# Mutating a minibinder against a MarR-family regulator

The target was a DNA-binding transcriptional regulator of the MarR family, from Actinomycetes.

Target sequence: MREGVNDAAGPGREGVERAKARPRSPFEDAVAAIIDQWRRERPDLDPSPIGVVGRLGRLTVLIDRGLAQNFARYDLTGWEFDVLAALRRSGDPFRLTVGRLQSTMMISSGTMTHRLDRLEKRGLVERAPDPADRRGVLVQLTHGGRELVDEVVGAHLDRERQLLAGLDGPGQDQLADLLRQLLVHLGDTPDAGQR

Starting binder sequence: MEELKKELYDLMDDAVADASRQGYVLSQKQINSKKEGMEAAVEKYAAENPGIDLESFKKEAADFVDDLMKEFLKEVKARSYRRHGLLD

Co-folded model of the target and the binder:
Amino acid sequence: MREGVNDAAGPGREGVERAKARPRSPFEDAVAAIIDQWRRERPDLDPSPIGVVGRLGRLTVLIDRGLAQNFARYDLTGWEFDVLAALRRSGDPFRLTVGRLQSTMMISSGTMTHRLDRLEKRGLVERAPDPADRRGVLVQLTHGGRELVDEVVGAHLDRERQLLAGLDGPGQDQLADLLRQLLVHLGDTPDAGQR
Amino acid sequence: MEELKKELYDLMDDAVADASRQGYVLSQKQINSKKEGMEAAVEKYAAENPGIDLESFKKEAADFVDDLMKEFLKEVKARSYRRHGLLD
């Protein structure tokens, strides 16, 4: 139903008449509507940064939900995958100290120990004393853990491709480059935390 | 008390897994429900162990639940922060 705009009599009511919705384009998204609302309510302001910042936020939520559904297909939770993936990408022999894992996961030592207990009971990791550190523990992928994480990583990337399929290859490349430029500007570089 | 702490860790891990399935966006009602689940486990443990020093136990258990809830929220927030662009 079209809503009649308050026939704003004219200037003096924030200077903005509440306009009727213009014909919708099939390519308009929710953020476009929000920008239009702000242009009507505060025509003195430029809301264009919302076009980037608002979309980044909304895309993050939608992409994360789409990816999380994929883990359940492999009887795996997100935190289980995170631990296995960290071990896998560390390279052969797919082994890290508990301390290094804990810092990557940003969790307490008690939580890390408990999660490792669960993963070990599933046969996905194994622990051993660290010969270089009397108080240290090494965590390593088992053969079964490596096989599982390799399969899930492949499926994870396929799911990412599906979620990005609204853009063609050149469009995805352009978006990736623009995001990279912003991250560098904001200080997210390989050496940012290493001094 | 060690058996209860293991169960409370399991509940926190399950809450993190559930948050992951939600894309790390949880309502306050969902957050409260996770804490209520931990509190229920504490009450059940007390009922099943009547020889326990109830005052000391409840204080220690409540403190531990609070610590786990803080850790849970920190983990969800850190992932949500990264998902919202990691702005300073």
């Amino acid at each position: 139903m079209r809503e009649g705009v308050n026939d704003a009599a004219g200037p003096g009511r924030e200077g903005v008449e509440r306009a009727k919705a213009r014909p919708r384009s099939p390519f308009e998204d929710a953020v476009a509507a929000i920008i239009d609302q702000w242009r009507r309510e505060r025509p003195d302001l430029d809301p264009s940064p919302i076009g980037v910042v608002g979309r980044l936020g909304r895309l993050t939520v939608l992409i994360d939900r789409g990816l999380a559904q994929n883990f359940a297909r492999y009887d795996l939770t997100g935190w289980e995958f995170d631990v296995l993936a960290a071990l896998r990408r560390s390279g052969d022999p797919f082994r890290l100290t508990v301390g290094r894992l804990q810092s990557t996961m940003m969790i307490s030592s008690g939580t890390m120990t408990h999660r490792l207990d669960r993963l070990e009971k599933r046969g996905l990791v194994e622990r051993a004393p660290d010969p270089a550190d009397r108080r240290g523990v090494l965590v390593q992928l088992t053969h079964g853990g490596r096989e599982l994480v390799d399969e899930v990583v492949g499926a994870h990337l396929d799911r990412e491709r599906q979620l990005l399929a609204g853009l063609d290859g050149p469009g995805q490349d352009q978006l990736a480059d623009l995001l990279r430029q912003l991250l560098v500007h904001l200080g997210d570089t390989p050496d940012a935390g290493q001094r | 008390m060690e058996e209860l702490k293991k169960e409370l860790y399991d509940l926190m891990d399950d809450a993190v897994a559930d948050a992951s399935r939600q894309g790390y966006v949880l309502s306050q009602k969902q957050i409260n429900s996770k804490k209520e689940g931990m509190e229920a486990a504490v009450e059940k443990y007390a009922a099943e162990n009547p020889g326990i020093d109830l005052e000391s136990f409840k204080k220690e258990a409540a403190d531990f639940v609070d610590d786990l809830m803080k850790e849970f929220l920190k983990e969800v927030k850190a992932r949500s922060y990264r998902r919202h662009g990691l702005l300073d």

All structures and binding outcomes described here were computational predictions, not measurements.

## V16I/R79Q/H84N

The predicted outcome of V16I/R79Q/H84N was a large loss in target engagement. In the parent (the best design so far, here the starting one), binder R79 on helix 3 formed a salt bridge with target D82. Binder V16 on helix 1 only grazed target W79 and R115, and loop residue H84 had no lasting contact. Glutamine removed the bridging charge, but the variant could not be placed reliably on the target, and no single mutation could be blamed.

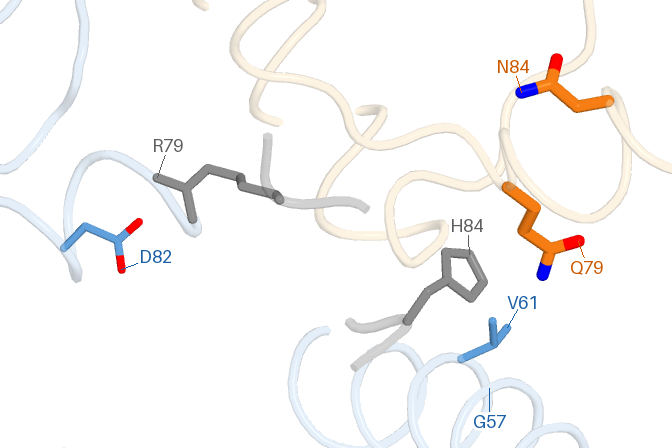
H84N and R79Q overlaid on the parent's pose near target G57, V61 and D82, with old side chains gray, new ones orange and target residues blue. These views use one predicted model apiece and draw its polar contacts as dashes; only those that persist from model to model count as bonds in the text.

## K70E/R79N/Y81F

With K70E/R79N/Y81F, the binder was predicted to bind less tightly than the parent. Of these helix 3 residues, only R79 had held a steady contact, and neutral asparagine could not reproduce its salt bridge to target D82. The other mutations reversed a charge and removed a hydroxyl. No dependable binding pose emerged to help separate the effects.

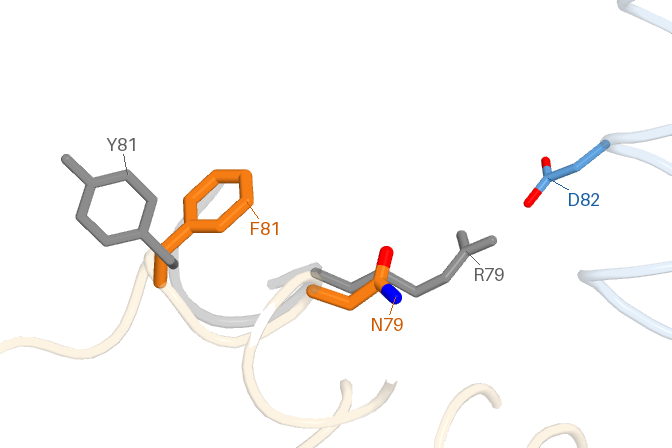
R79N and Y81F, shown with target D82.

## L8A/D13M

L8A/D13M was a large loss for predicted binding. On helix 1, binder D13 had rested against target W79 and R115 and formed salt bridges with R115 and R118, whereas binder L8 had no regular target partner. The longer, uncharged methionine may have fitted this basic patch poorly, or alanine may have weakened the binder's own packing. The modelled complex was too uncertain to tell.

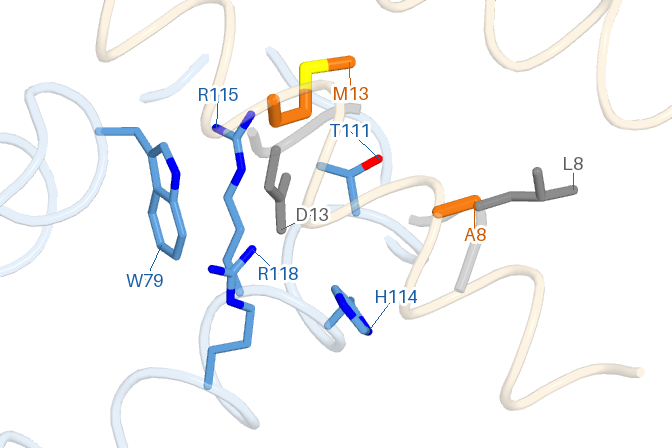
D13M and L8A overlaid on the parent's pose, with target W79, T111, H114, R115 and R118.

## Y9Q/G23K/E71H

Carrying Y9Q/G23K/E71H, the binder was expected to bind far worse than the parent. Binder Y9 on helix 1 had covered target G110, T111 and H114. Binder E71 on helix 3 had hydrogen-bonded to target S108 and T111, including the S108 backbone, while binder G23, in a loop, merely brushed target D64 and R65. Losing both an aromatic surface and a carboxylate suited to hydroxyl partners could explain why no convincing pose remained.

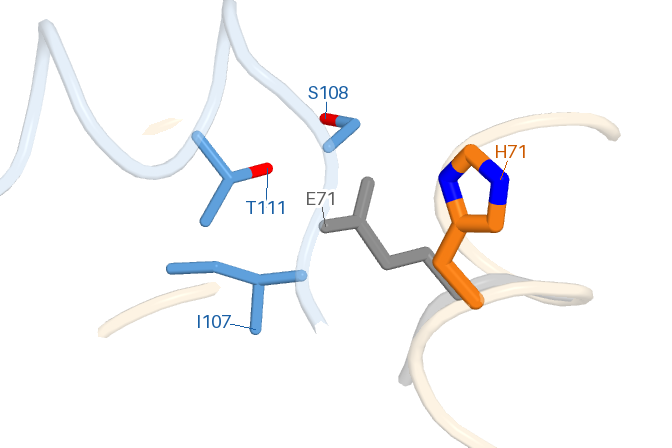
E71H beside target I107, S108 and T111.

## A17L

A17L made the binder bind far worse in the prediction. The small methyl group of binder A17, on helix 1, had sat against target T77. The leucine variant had no reliable placement, so crowding was only an inference, but this lone mutation suggested little room for a larger side chain.

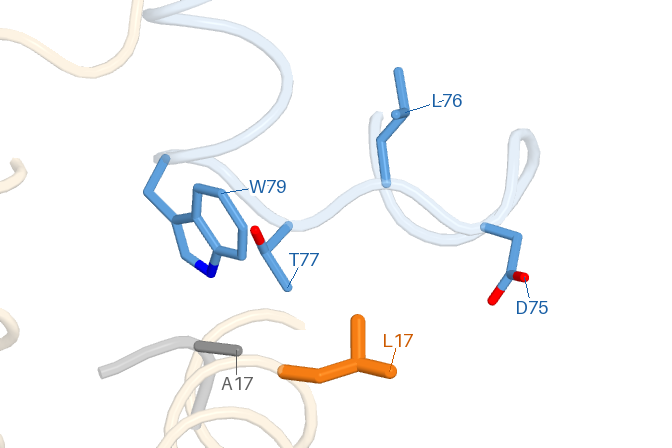
A17L with target D75, L76, T77 and W79.

## Y9Q/A17I/E75D

Incorporating Y9Q/A17I/E75D sharply reduced predicted affinity. It again removed the binder's ring from target G110, T111 and H114 and added bulk opposite target T77. It also shortened binder E75 on helix 3, which had formed a salt bridge with target R115. Aspartate kept the charge but had less reach. Any of these could have contributed, and the new pose was unresolved.

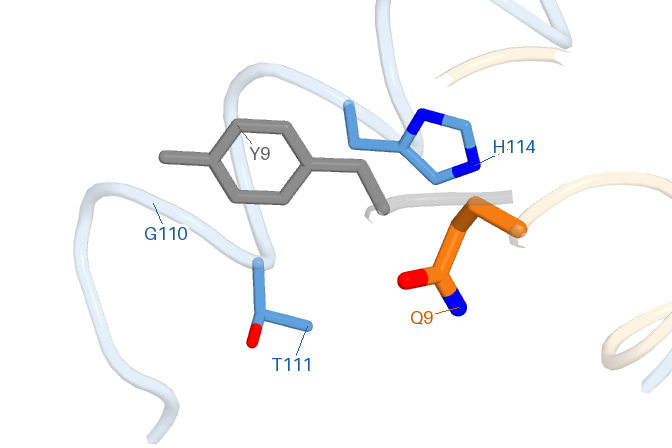
Y9Q with target G110, T111 and H114.

## S20E/V65I/R79N

The computed outcome of S20E/V65I/R79N was essentially no change in target engagement, so the parent stayed. Binder S20 on helix 1 had scarcely reached target A68, whereas glutamate lay against it and hydrogen-bonded to the backbone of target G78. Binder N79 lost the salt bridge to target D82, and position 65 had no steady target contact before or after. A gain and a loss may have cancelled.

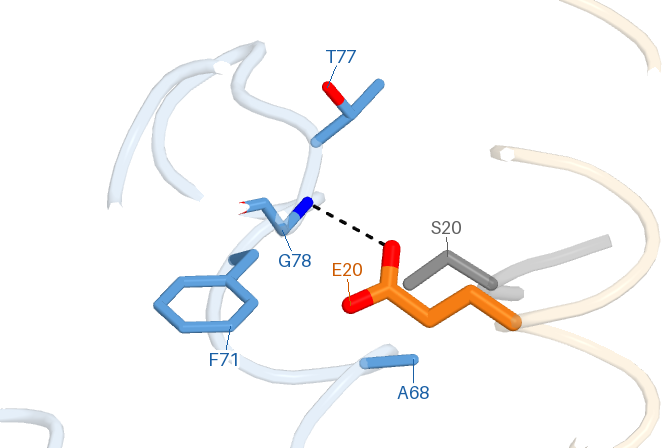
S20E with target A68, F71, T77 and G78.

## D13E/R79L

With D13E/R79L, the modelled binder held the target less tightly. Glutamate preserved the charge that binder D13 had offered target R115 and R118, but its extra length may have been awkward beside target W79. Leucine at binder position 79 also gave up the charge pairing with target D82. The pose was uncertain, and neither mutation was tested alone.

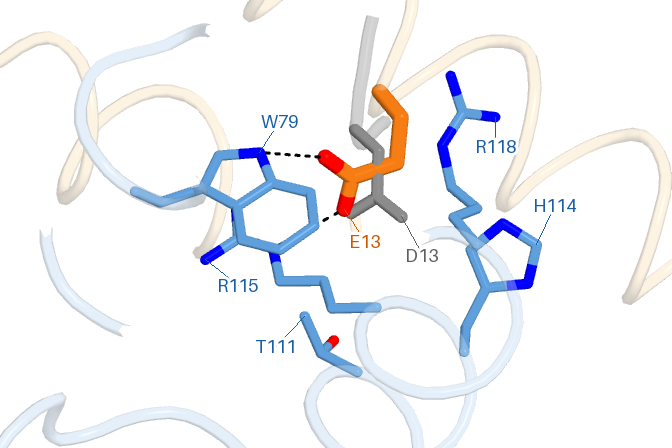
D13E among target W79, T111, H114, R115 and R118.

## S20E

S20E alone was a gain for predicted binding, and this variant became the parent. Binder E20 again leaned on target A68 and hydrogen-bonded to the backbone of target G78. Its longer side chain probably spanned a gap that serine could not, bringing a carboxylate to a backbone amide. This also implied that V65I, R79N or both had masked the benefit earlier.

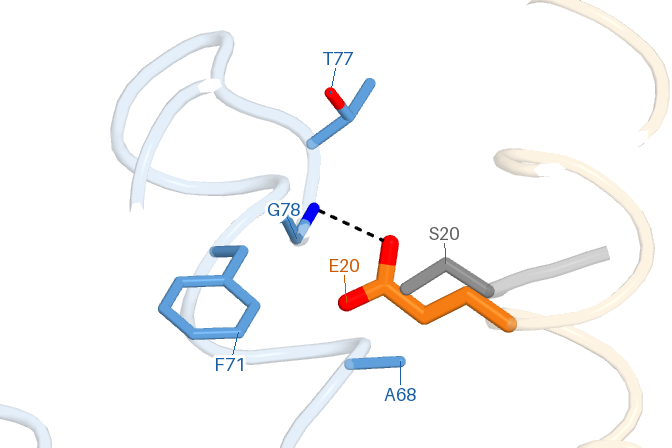
S20E and the surrounding target residues A68, F71, T77 and G78.

## Y9K/E20S/K70E

Carrying Y9K/E20S/K70E, the binder was predicted to bind far worse than its new parent. E20S took away the glutamate that had reached target A68 and G78, and Y9K put a flexible cation where a ring had covered target G110, T111 and H114. Binder K70 had lacked a steady partner. The reversion presumably explained part of the loss, but no trustworthy pose was available to account for the rest.

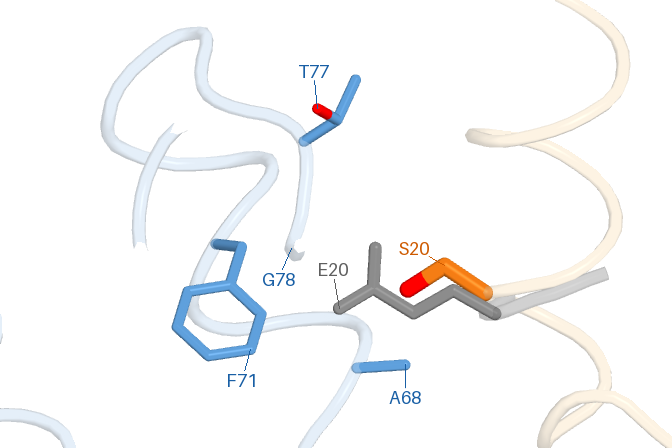
E20S with target A68, F71, T77 and G78.

## K6G/D13A/R79V

K6G/D13A/R79V made little difference to computed binding and was not kept. Binder G6 on helix 1 retained only a trace of lysine's contact with target H114. Binder A13 still touched target W79 but lost the salt bridges to R115 and R118, and binder V79 lost arginine's contacts with target W79 and D82.

New contacts may have compensated: binder V16 settled against target W79, and binder R82 met target M105 and hydrogen-bonded to its backbone. The charge at binder position 13 was therefore dispensable in this combination, hinting that size had mattered for methionine and glutamate.

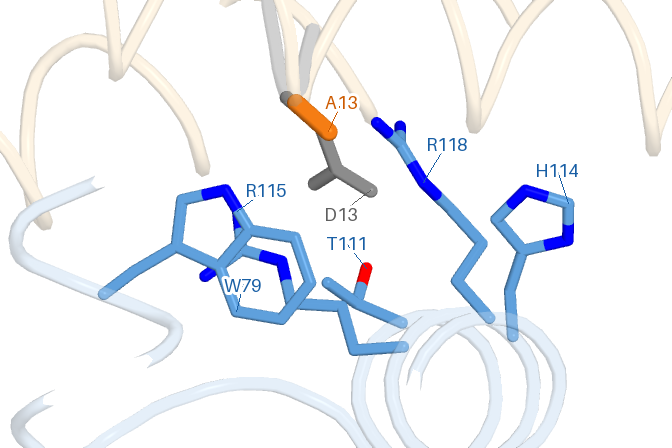
D13A among target W79, T111, H114, R115 and R118.

## E75Q

Incorporating E75Q reduced predicted affinity. The salt bridge from binder E75 to target R115 became a hydrogen bond, and the pose shifted. Binder E20 moved its packing from target A68 to G78, and binder R79 left target W79. Because glutamine is nearly the same size as glutamate, the missing negative charge was the likeliest cause.

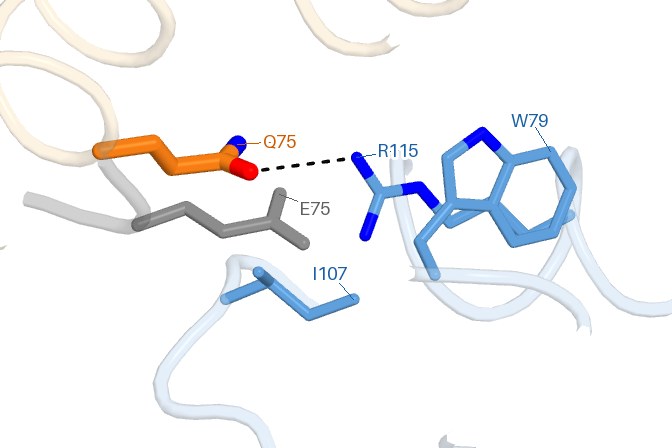
E75Q with target W79, I107 and R115.

## L86E

For L86E, the predicted outcome was about the same target engagement, and the parent was retained. Binder L86, in the terminal loop, had only skimmed target R89. Glutamate might have paired with that arginine but formed no lasting contact, so a nearby opposite charge was apparently not enough.

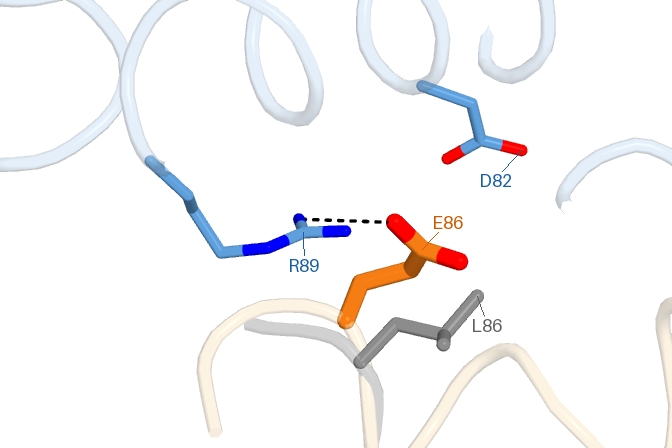
L86E with target D82 and R89.

## K6Y/H84Y

With K6Y/H84Y, the binder was predicted to bind more tightly, and both mutations joined S20E in the parent. Binder Y6 kept the packing against target H114 and added a hydrogen bond to K121. Binder H84, which in the outgoing parent touched target T60 and I63 and hydrogen-bonded to D64, gave way to a tyrosine that bonded to target E160. A ring tipped with a hydroxyl plausibly suited both sites, though neither mutation was isolated.

The pose also moved. Binder E20 traded packing on target A68 for G78 and gained a hydrogen bond to the backbone of target W79. Binder R82 met target M105, while binder R79 lost target W79 and D82.

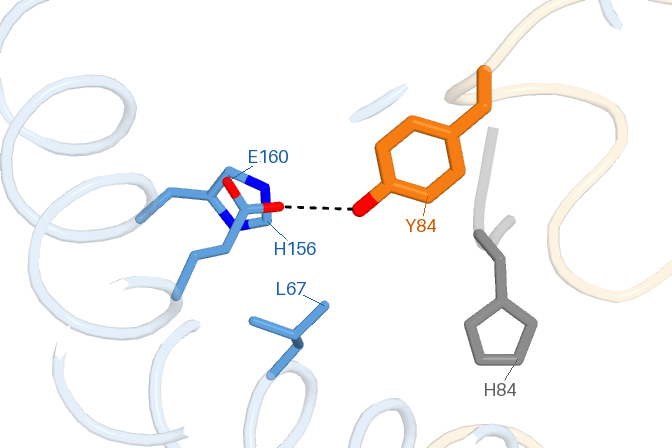
H84Y with target L67, H156 and E160, the old binder overlaid on the new pose.

## Y24T/R79L/L86V

Y24T/R79L/L86V was a gain for computed binding, and all three mutations were carried forward. Binder R79, by then only grazing target T60 and D64, had no salt bridge left to lose, and leucine nestled against D64. The smaller loop residues gave up contact: binder T24 largely withdrew from target D64, and binder V86 only brushed target T104, where leucine had met T104 and M106.

Elsewhere, binder R82 gained packing against target W79 and a hydrogen bond to the G78 backbone, and the backbone of binder G85 bonded to target R89. Binder E20 lost its recently acquired contacts. The benefit may have come from this rearrangement as much as from any one side chain.

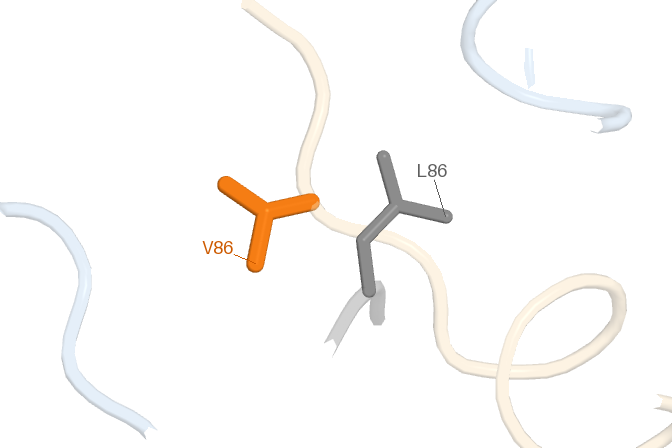
L86V, with the old binder overlaid on the new pose and no target residue near enough to draw.

## Y9T

Carrying Y9T, the binder was expected to bind worse than the parent, which was kept. Binder T9 still touched target H114 but no longer covered G110 and T111. Glycine leaves an open patch on a helix, which a broad tyrosine ring probably filled better than a short threonine.

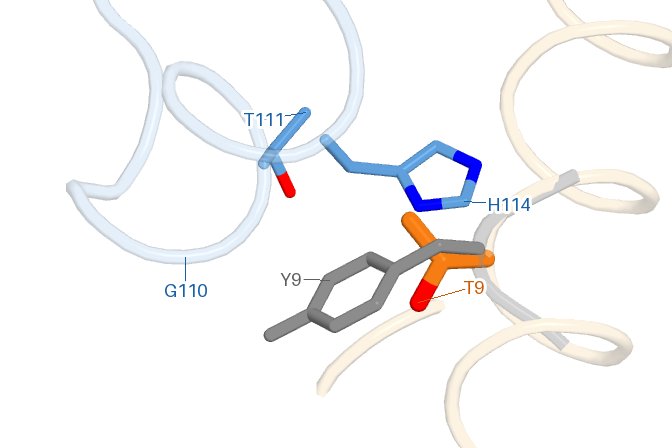
Y9T with target G110, T111 and H114.

## K6Y/S20E/Y24T/R79L/H84Y/L86V

The best design overall combined K6Y/S20E/Y24T/R79L/H84Y/L86V. It was predicted to bind far better than the starting binder, and its interface was modelled with confidence.

Final binder sequence: MEELKYELYDLMDDAVADAERQGTVLSQKQINSKKEGMEAAVEKYAAENPGIDLESFKKEAADFVDDLMKEFLKEVKALSYRRYGVLD

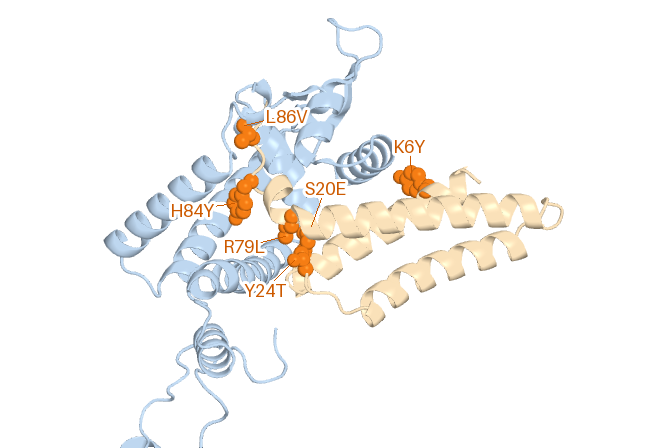
The whole final complex, with the target pale blue, the binder pale orange and side chains that differ from the start as orange spheres.

## What the predictions favored

On binder helix 1, the predictions favored an aromatic ring at position 9 over target G110, T111 and H114, a small residue at 17 against target T77, and glutamate at 20 reaching the target G78 backbone. Binder D10, D13 and D14 supplied acids for the patch formed by target R115 and R118, although alanine at 13 was tolerated in one combination. On helix 3, they favored glutamate at 75 for target R115, and probably at 71 for target S108 and T111.

Binder tyrosines at 6 and 84, hydrogen-bonding to target K121 and E160, were favored as a pair. In the final model, binder R82 and R83 paired with target D82, and binder Y81 and L87 added packing. What suited binder position 79 seemed to depend on the pose, with leucine accepted once arginine's salt bridge had gone.

The clearest changes to avoid were adding bulk at 17, shrinking Y9 and neutralizing E75, each of which weakened predicted binding on its own. Longer side chains at 13 and histidine at 71 also looked unfavorable, but were seen only alongside other mutations.